Our target was chromate reductase.

Target sequence: MPTPQPIKLLGLCGSLRKASNSLAVIRTLAESLPGHIHMPLFPLHDIPPYNADLDGDLCPDEVRKLKQAIGDCQGLVLCSPEYNYGISGVLKNALDWASRPSMNSPLKGKPALIMTSSPSFAGGVRAQVQIRETLTACLSRPLNRAQVVVNHANDKVKDGKLTDQPSIDFMLAAIDDLVAEIRLVEGA

Starting minibinder sequence: MKTRAEYEESFAEMRGRAAEEIRKHVAAWASGEDPERYTPDEVATAYQITRGQAEELLRKFERENR

Predicted starting complex, target first:
């Protein structure tokens, strides 16, 4: 029996603050993965605002690193808070950069899992819609499965860790689905 | 990773929270404590229940908060 190939994921968190619930969620997921699945987090702190004048040969170094990391991963995992019914500005900005060049970006064809968290009852279900539309416009492959939301996040995140086991298990099941999508794309 | 059966136990726990959490949410928006109002589809997504179940629970608890 051949040994399963290791899976390389990339995690992006839509919040910059250290005490972010979204950071706690995606970090806990990364720490909960089985040993053959690796998901480093790429911090978005040094990604400048998108500026089309800089697109191309003038691309900032941190943007080049982000685009390389997305291109190198087999699957993308996003975790965003819901700000004003939508994707956070930080995450949207990163995606705006990563969507270049049009029709040939590192996001094209990329399997992606969308996660949201919020203190609210619904856990960012409206941001889910906006993030999915953004990834679709970038020609990514956002998973067609039950959405991963972590509602009431203030009650579920303690000391920088997501503590709610049903939420953790739901995320891990979603990772199984992401891996299945990756295998399907690579087998085609 | 857990088997599918092991994951289903956790998913059932998430679904089992739905009625009580929806009741609290409806009470909070009826009192003005929380201004957000979610559709049956949004509720169904959040709790892994059907749209019909979400709609039924929302209507039930709205009546109870008059």
């Amino acid at each position: 029996m051949p040994t399963p190939q290791p899976i390389k994921l990339l995690g992006l968190c839509g919040s910059l603050r250290k005490a972010s619930n979204s950071l706690a969620v995606i970090r806990t997921l990364a720490e909960s993965l089985p040993g053959h699945i690796h998901m480093p987090l790429f911090p978005l702190h040094d990604i400048p605002p998108y500026n089309a004048d800089l697109d191309g040969d003038l691309c900032p170094d941190e943007v080049r690193k982000l685009k390389q990391a997305i291109g190198d991963c087999q699957g993308l995992v996003l975790c965003s808070p819901e700000y004003n019914y939508g994707i956070s500005g930080v995450l949207k900005n990163a995606l705006d950069w990563a969507s270049r060049p049009s029709m040939n970006s590192p996001l094209k064809g990329k399997p992606a899992l969308i996660m949201t968290s919020s203190p609210s009852f619904a856990g960012g279900v409206r941001a889910q819609v906006q993030i999915r539309e953004t990834l679709t416009a970038c020609l990514s492959r956002p998973l067609n499965r039950a959405q991963v939301v972590v509602n009431h996040a203030n009650d579920k995140v303690k000391d920088g860790k997501l503590t709610d086991q049903p939420s953790i298990d739901f995320m891990l099941a979603a990772i199984d689905d992401l891996v299945a999508e990756i295998r399907l794309v690579e087998g085609a | 990773m857990k088997t599918r059966a092991e994951y289903e136990e956790s998913f059932a726990e998430m679904r089992g929270r739905a009625a009580e959490e929806i009741r609290k949410h409806v009470a909070a928006w009826a009192s003005g404590e929380d201004p957000e109002r979610y559709t049956p589809d949004e509720v169904a997504t959040a709790y892994q229940i059907t749209r019909g179940q979400a709609e039924e629970l929302l209507r039930k608890f709205e009546r109870e908060n008059r």

All the structures and binding effects that follow were predicted by computation, and none was measured.

## Candidate 1: position 7

We began in the binder's first helix with p.Tyr7Asn. The tyrosine lay against Asp169, Leu172 and Ala173 on a target helix. Predicted binding was weaker, so the starting design remained the current lead. Asparagine only grazed target Asp169, probably being too short and polar to cover the nonpolar patch beneath the ring.

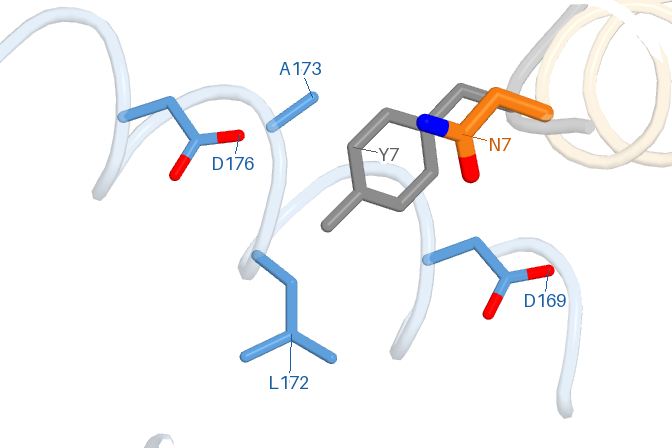
The p.Tyr7Asn site, with the old side chain in gray, the new one in orange, and target Asp169, Leu172, Ala173 and Asp176 in blue. Each close-up shows one of several predicted models, with close polar atoms joined by dashes; the description keeps to bonds found in a majority of the models.

## Candidate 2: position 25

Farther along that binder helix, p.His25Trp replaced a histidine that rested on Phe121 in a target loop. Predicted binding was essentially unchanged, and the histidine stayed. Tryptophan met the same phenylalanine and found no new partner, so its larger ring apparently added little.

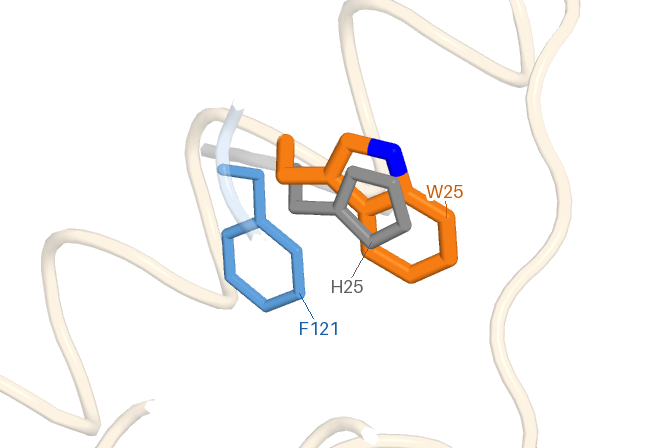
The p.His25Trp mutation beside target Phe121.

## Candidate 3: position 14

Next came p.Met14Ile, at a first-helix methionine that sat against target Pro166 and Phe170. Predicted binding improved, and this candidate became the current lead, carrying Ile14 forward. Isoleucine touched the same residues, so the contacts alone did not explain the gain. Perhaps a branched, less flexible hydrophobic side chain fitted this surface while giving up less freedom of motion.

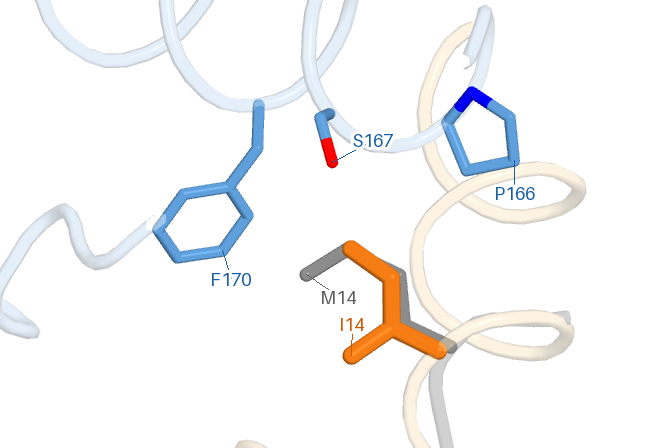
The p.Met14Ile mutation with target Pro166, Ser167 and Phe170.

## Candidate 4: position 42

With p.Glu42Tyr we moved to the binder's second helix. The glutamate leaned on target Val125 and Arg126 and formed a salt bridge, a pairing of opposite charges, with that arginine. This candidate ranked far below the current lead. It could not be placed reliably on the target, so we had no new contacts to read. Loss of the negative charge was a plausible cause.

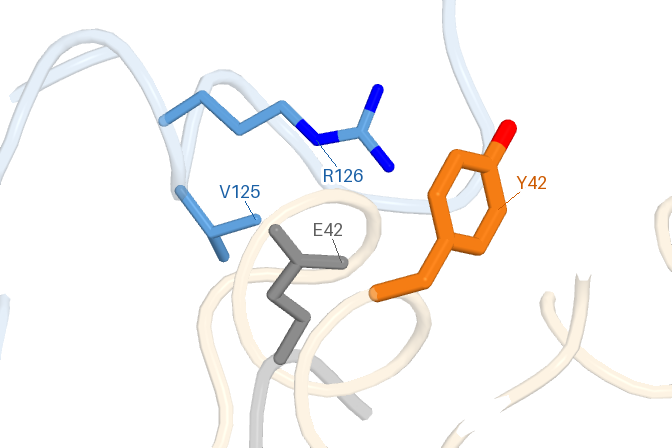
The p.Glu42Tyr variant laid onto the current lead's pose, with target Val125 and Arg126.

## Candidate 5: position 21

Back on the first helix, p.Glu21Ser shortened a glutamate that hydrogen-bonded to target His152. The ranking hardly moved, and the current lead was kept. Serine preserved that bond and also touched target Phe121. Meanwhile, binder Tyr47 traded its hydrogen bond to the Phe121 backbone for one to His152. These small rearrangements may simply have balanced out.

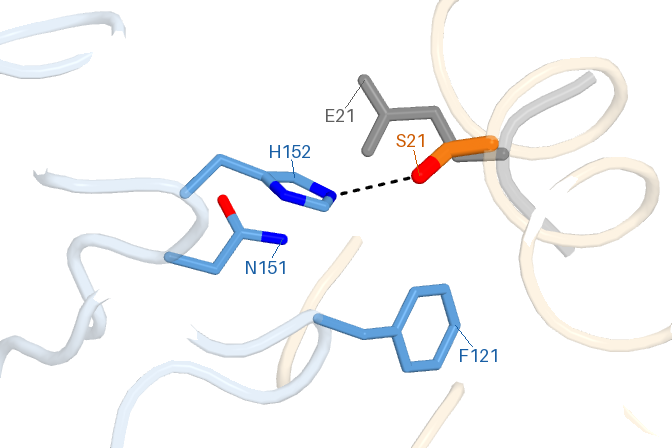
The p.Glu21Ser mutation among target Phe121, Asn151 and His152.

## Candidate 6: position 25

In p.His25Met, the binder histidine lying on target Phe121 gave way to a flexible, nonpolar chain. Predicted binding was reduced, and the mutation was dropped. Methionine still reached Phe121, so no missing contact accounted for the result. Since tryptophan had been tolerated, something shared by the histidine and tryptophan rings may have mattered.

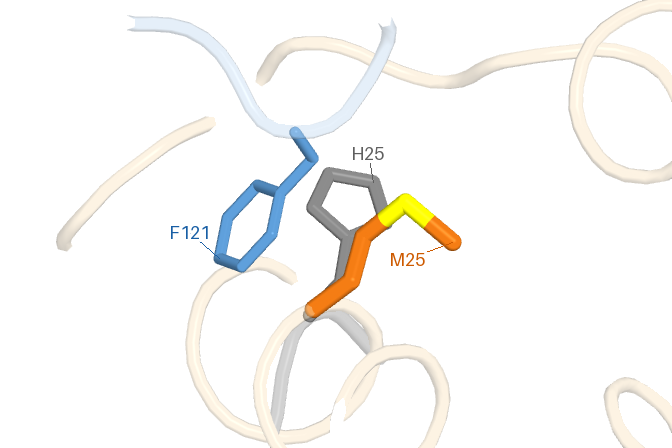
The p.His25Met mutation next to target Phe121.

## Candidate 7: position 38

The mutation p.Tyr38Ala took us into the loop between the binder's helices, where the tyrosine nestled against target Phe121, Ala122 and Arg126. It was expected to reduce affinity and was not kept.

Alanine held on to Phe121 alone. Elsewhere in the binder, Glu21 lost its hydrogen bond to target His152, the Arg37 backbone lost its bond to target Arg126, and Glu42 no longer lay against that arginine. Binder Glu42 and Thr45 picked up target Ala122 and Val149, respectively, evidently without making up the difference. The tyrosine seemed both to cover the target and to support its own neighbors.

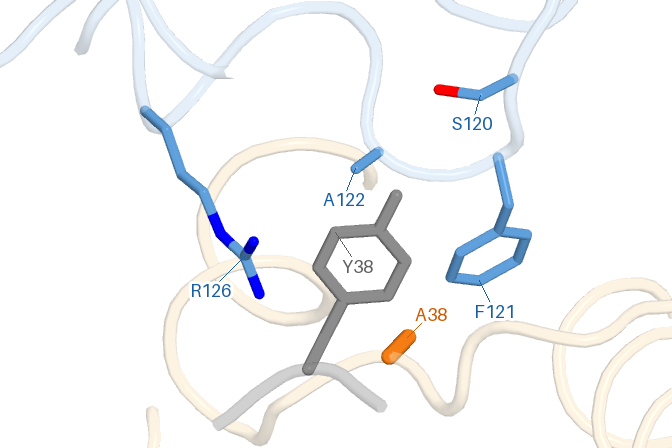
The p.Tyr38Ala mutation with target Ser120, Phe121, Ala122 and Arg126.

## Candidate 8: position 25

Then p.His25Asp put a negative charge where the binder's histidine met target Phe121. Predicted binding was much weaker than for the current lead. Aspartate still touched the phenylalanine, and binder Tyr47 switched its hydrogen bond from the Phe121 backbone to target His152. We had seen that switch do no apparent harm in candidate 5. The likelier cost was stripping water from a carboxylate to press it against a nonpolar ring.

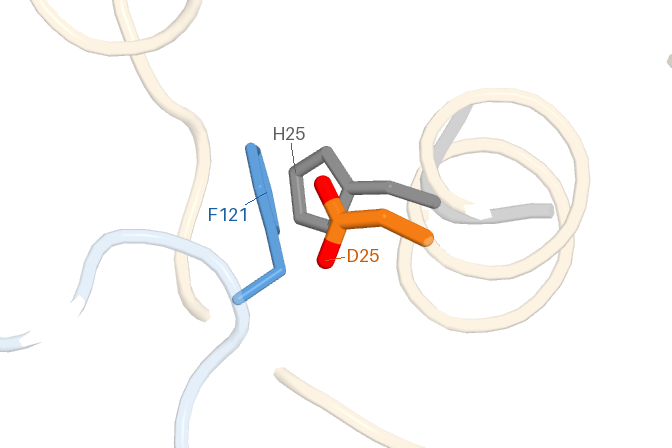
The p.His25Asp mutation alongside target Phe121.

## Candidate 9: position 42

With p.Glu42Gly, the binder's second helix had no side chain where glutamate had contacted target Val125 and paired with Arg126. Predicted binding was sharply reduced, and Glu42 stayed. No trustworthy bound arrangement emerged. Glycine can loosen a helix, but the similar result with bulky tyrosine pointed toward a shared cause, the missing salt bridge.

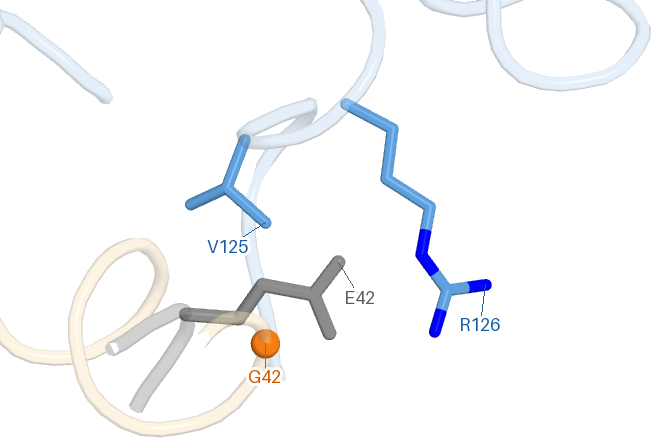
The p.Glu42Gly variant superimposed on the current lead's pose, near target Val125 and Arg126.

## Candidate 10: position 36

In the binder's connecting loop, p.Glu36Arg reversed a charge. This glutamate also formed a salt bridge with target Arg126, and it both rested on and hydrogen-bonded to target Tyr85. The candidate ranked about level with the current lead, which stayed in place.

Arginine merely brushed target Tyr85 and Ser120, and binder Tyr47 lost its bond to the target Phe121 backbone. From the contacts, we might have expected a penalty. Possibly the original interactions were worth little, and the loop let the new charge keep its distance from Arg126.

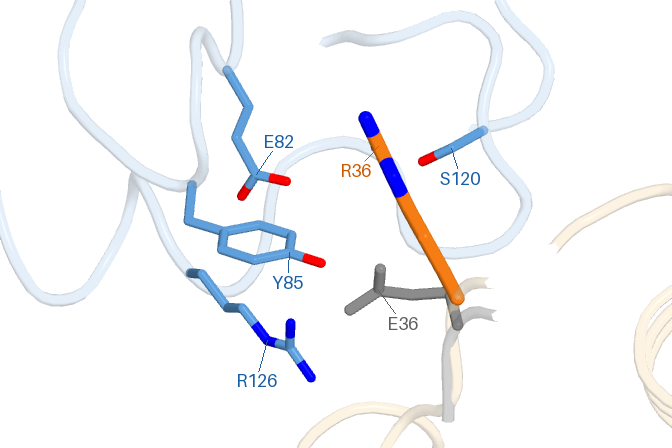
The p.Glu36Arg mutation with target Glu82, Tyr85, Ser120 and Arg126.

## Candidate 11: position 42

The same reversal on the second helix, p.Glu42Arg, replaced the glutamate that sat against target Val125 and bridged to Arg126. Here predicted binding was far weaker, and the current lead stood. The binder's placement was too uncertain to interpret, though repulsion between the arginines could have compounded the loss of the bridge. Large, tiny and positive replacements had now fared alike, suggesting that this site needed the acid.

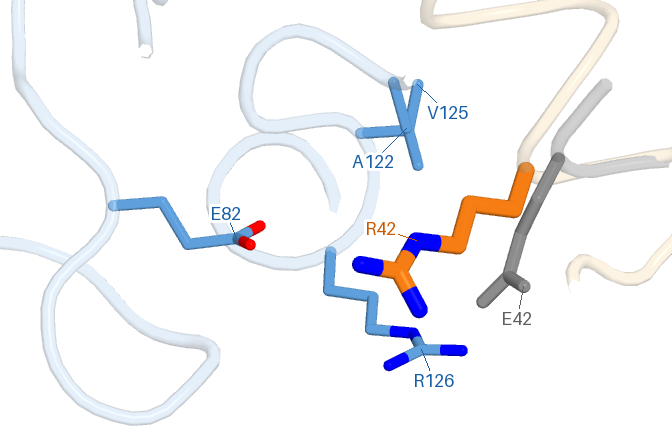
The p.Glu42Arg variant overlaid on the current lead's pose, with target Glu82, Ala122, Val125 and Arg126.

## Candidate 12: position 37

Next, p.Arg37Lys changed a binder loop residue whose backbone hydrogen-bonded to target Arg126. Expected affinity stayed about the same, and the arginine was retained. Lysine made the same bond, although binder Tyr47 let go of the target Phe121 backbone. A contact made through the main chain presumably depended little on which positive side chain was attached.

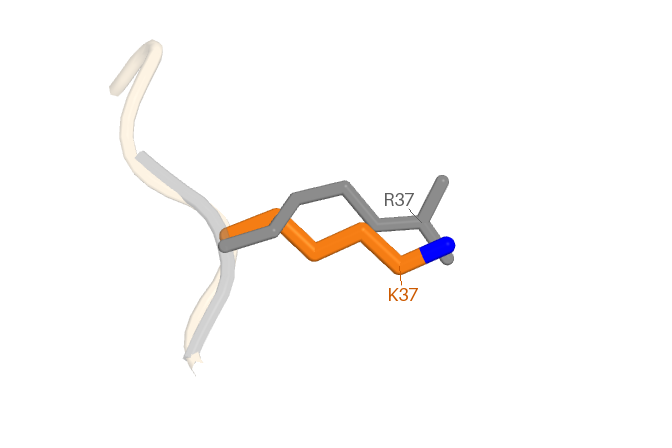
The p.Arg37Lys mutation, with no target residue near enough to be drawn.

## Candidate 13: position 36

One residue earlier, p.Glu36Val put a small hydrophobic group in place of the glutamate that engaged target Tyr85 and Arg126. There was no appreciable change in predicted binding, and no change of lead. Valine lay against Tyr85 without the hydrogen bond or salt bridge, and binder Arg37 lost its backbone bond to Arg126. Together with the arginine variant, this suggested that the polar contacts of Glu36 were dispensable.

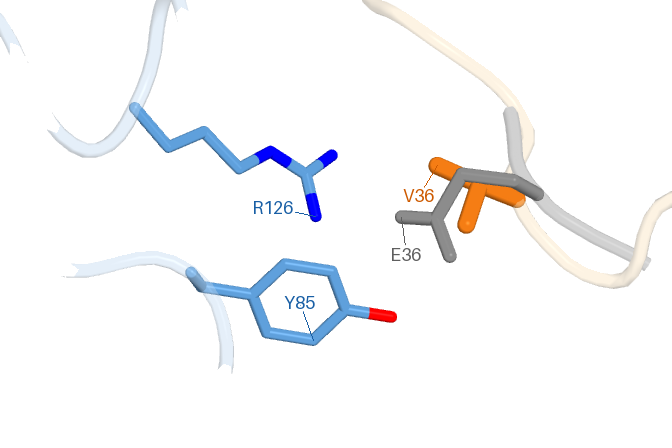
The p.Glu36Val mutation beside target Tyr85 and Arg126.

## Candidate 14: position 25

With p.His25Phe, one aromatic ring replaced another where the binder's first helix touched target Phe121. The candidate ranked lower than the current lead and was set aside. The contact with Phe121 persisted, leaving no obvious explanation, but an aromatic ring alone was apparently insufficient. Histidine and tryptophan both offer a ring NH group, which may have suited this spot, although neither showed a hydrogen bond to the target.

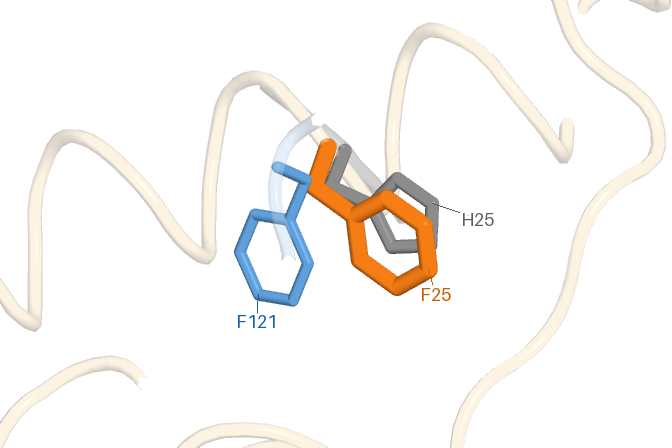
The p.His25Phe mutation with target Phe121.

## Candidate 15: position 10

The mutation p.Ser10Thr added a methyl group to a first-helix serine that sat against target Pro166 and Asp169 and hydrogen-bonded to the aspartate. Predicted binding was greatly reduced, so serine remained. Threonine kept all those interactions, and the contacts therefore did not explain the drop. The methyl may have crowded a close approach between the helices, or its branching may have strained the binder locally.

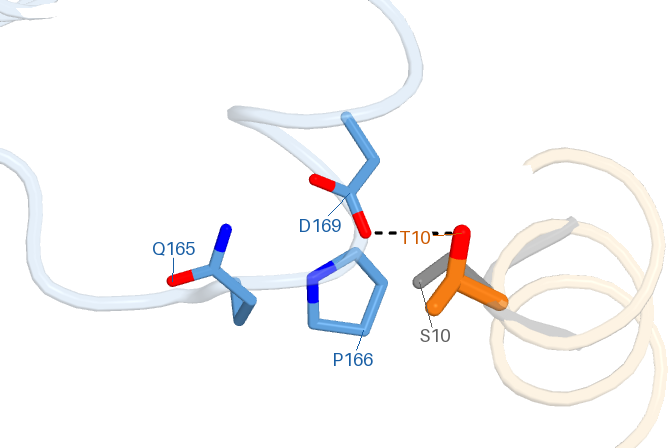
The p.Ser10Thr mutation near target Gln165, Pro166 and Asp169.

## Candidate 16: position 17

Two helical turns along, p.Arg17Ser replaced a binder arginine with mixed surroundings: it formed a salt bridge with target Asp164 but also lay near the positive charge of target Lys156. This mutation was expected to reduce affinity severely and was discarded. Serine made no lasting contact with the target. Losing the long reach to Asp164 probably outweighed any relief from repulsion.

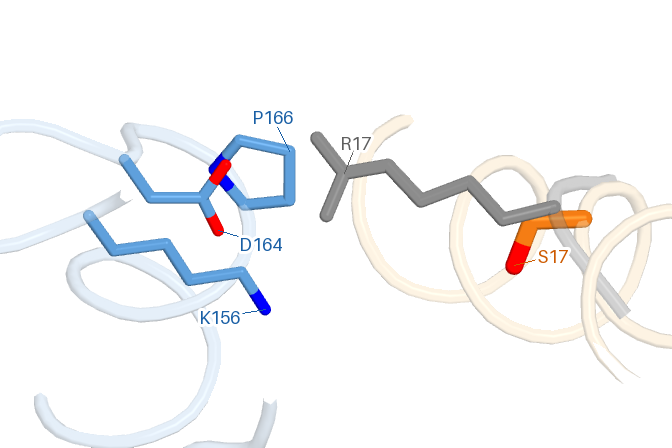
The p.Arg17Ser mutation with target Lys156, Asp164 and Pro166.

## Candidate 17: position 14

In p.Ile14Asn, a polar residue of similar size replaced the binder isoleucine that covered target Pro166 and Phe170. The candidate ranked much lower, and the current lead kept Ile14. Asparagine only skimmed Pro166 and left Phe170 altogether. Binder Tyr47 and Gln48 also lost their hydrogen bonds to the backbones of target Phe121 and Gln147, respectively. This patch appeared to need a hydrophobic partner, which may also have helped seat the rest of the binder.

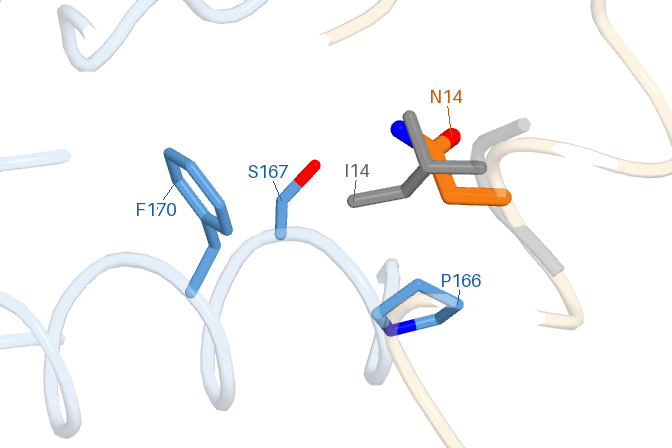
The p.Ile14Asn mutation among target Pro166, Ser167 and Phe170.

## Candidate 18: position 46

On the binder's second helix, p.Ala46Val enlarged an alanine that touched target Ala122. Predicted binding was stronger, and this candidate became the current lead. Valine kept Ala122 and extended to target Val125 and Asn151, likely filling space that alanine had left open. That apparently outweighed the loss of the hydrogen bonds from binder Glu21 to target His152 and from binder Tyr47 to the target Phe121 backbone.

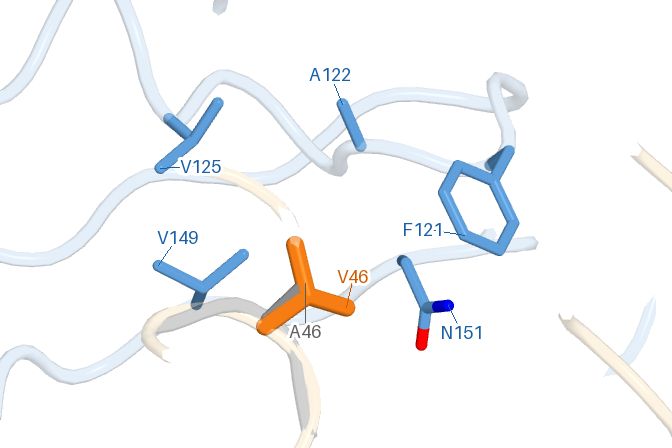
The p.Ala46Val mutation with target Phe121, Ala122, Val125, Val149 and Asn151.

## What the predictions favored

The best design overall carried p.Met14Ile + p.Ala46Val. It ranked far higher than the starting design, and its interface was modelled with confidence.

Final sequence: MKTRAEYEESFAEIRGRAAEEIRKHVAAWASGEDPERYTPDEVATVYQITRGQAEELLRKFERENR

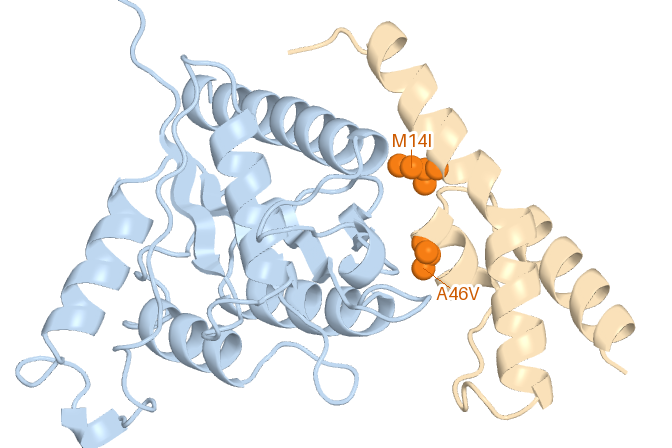
The whole final complex, with the target in pale blue, the binder in pale orange, and the side chains from p.Met14Ile + p.Ala46Val as orange spheres.

So what did this target want from a binder? The predictions favored compact, branched hydrophobic side chains at binder position 14, against target Pro166 and Phe170, and at position 46, against target Ala122 and Val125. They favored keeping the broad rings of binder Tyr7 and Tyr38, the small Ser10, and histidine or tryptophan at position 25 beside target Phe121. Among the charges, they favored binder Glu42 opposite target Arg126 and binder Arg17 opposite target Asp164. Binder positions 21, 36 and 37 tolerated the mutations tried, even when a salt bridge disappeared.

The changes to avoid, by these predictions, were removing the charge at binder position 42 or 17, shrinking Tyr7 or Tyr38, making position 14 polar, adding a branch at position 10, and placing methionine, phenylalanine or especially aspartate at position 25.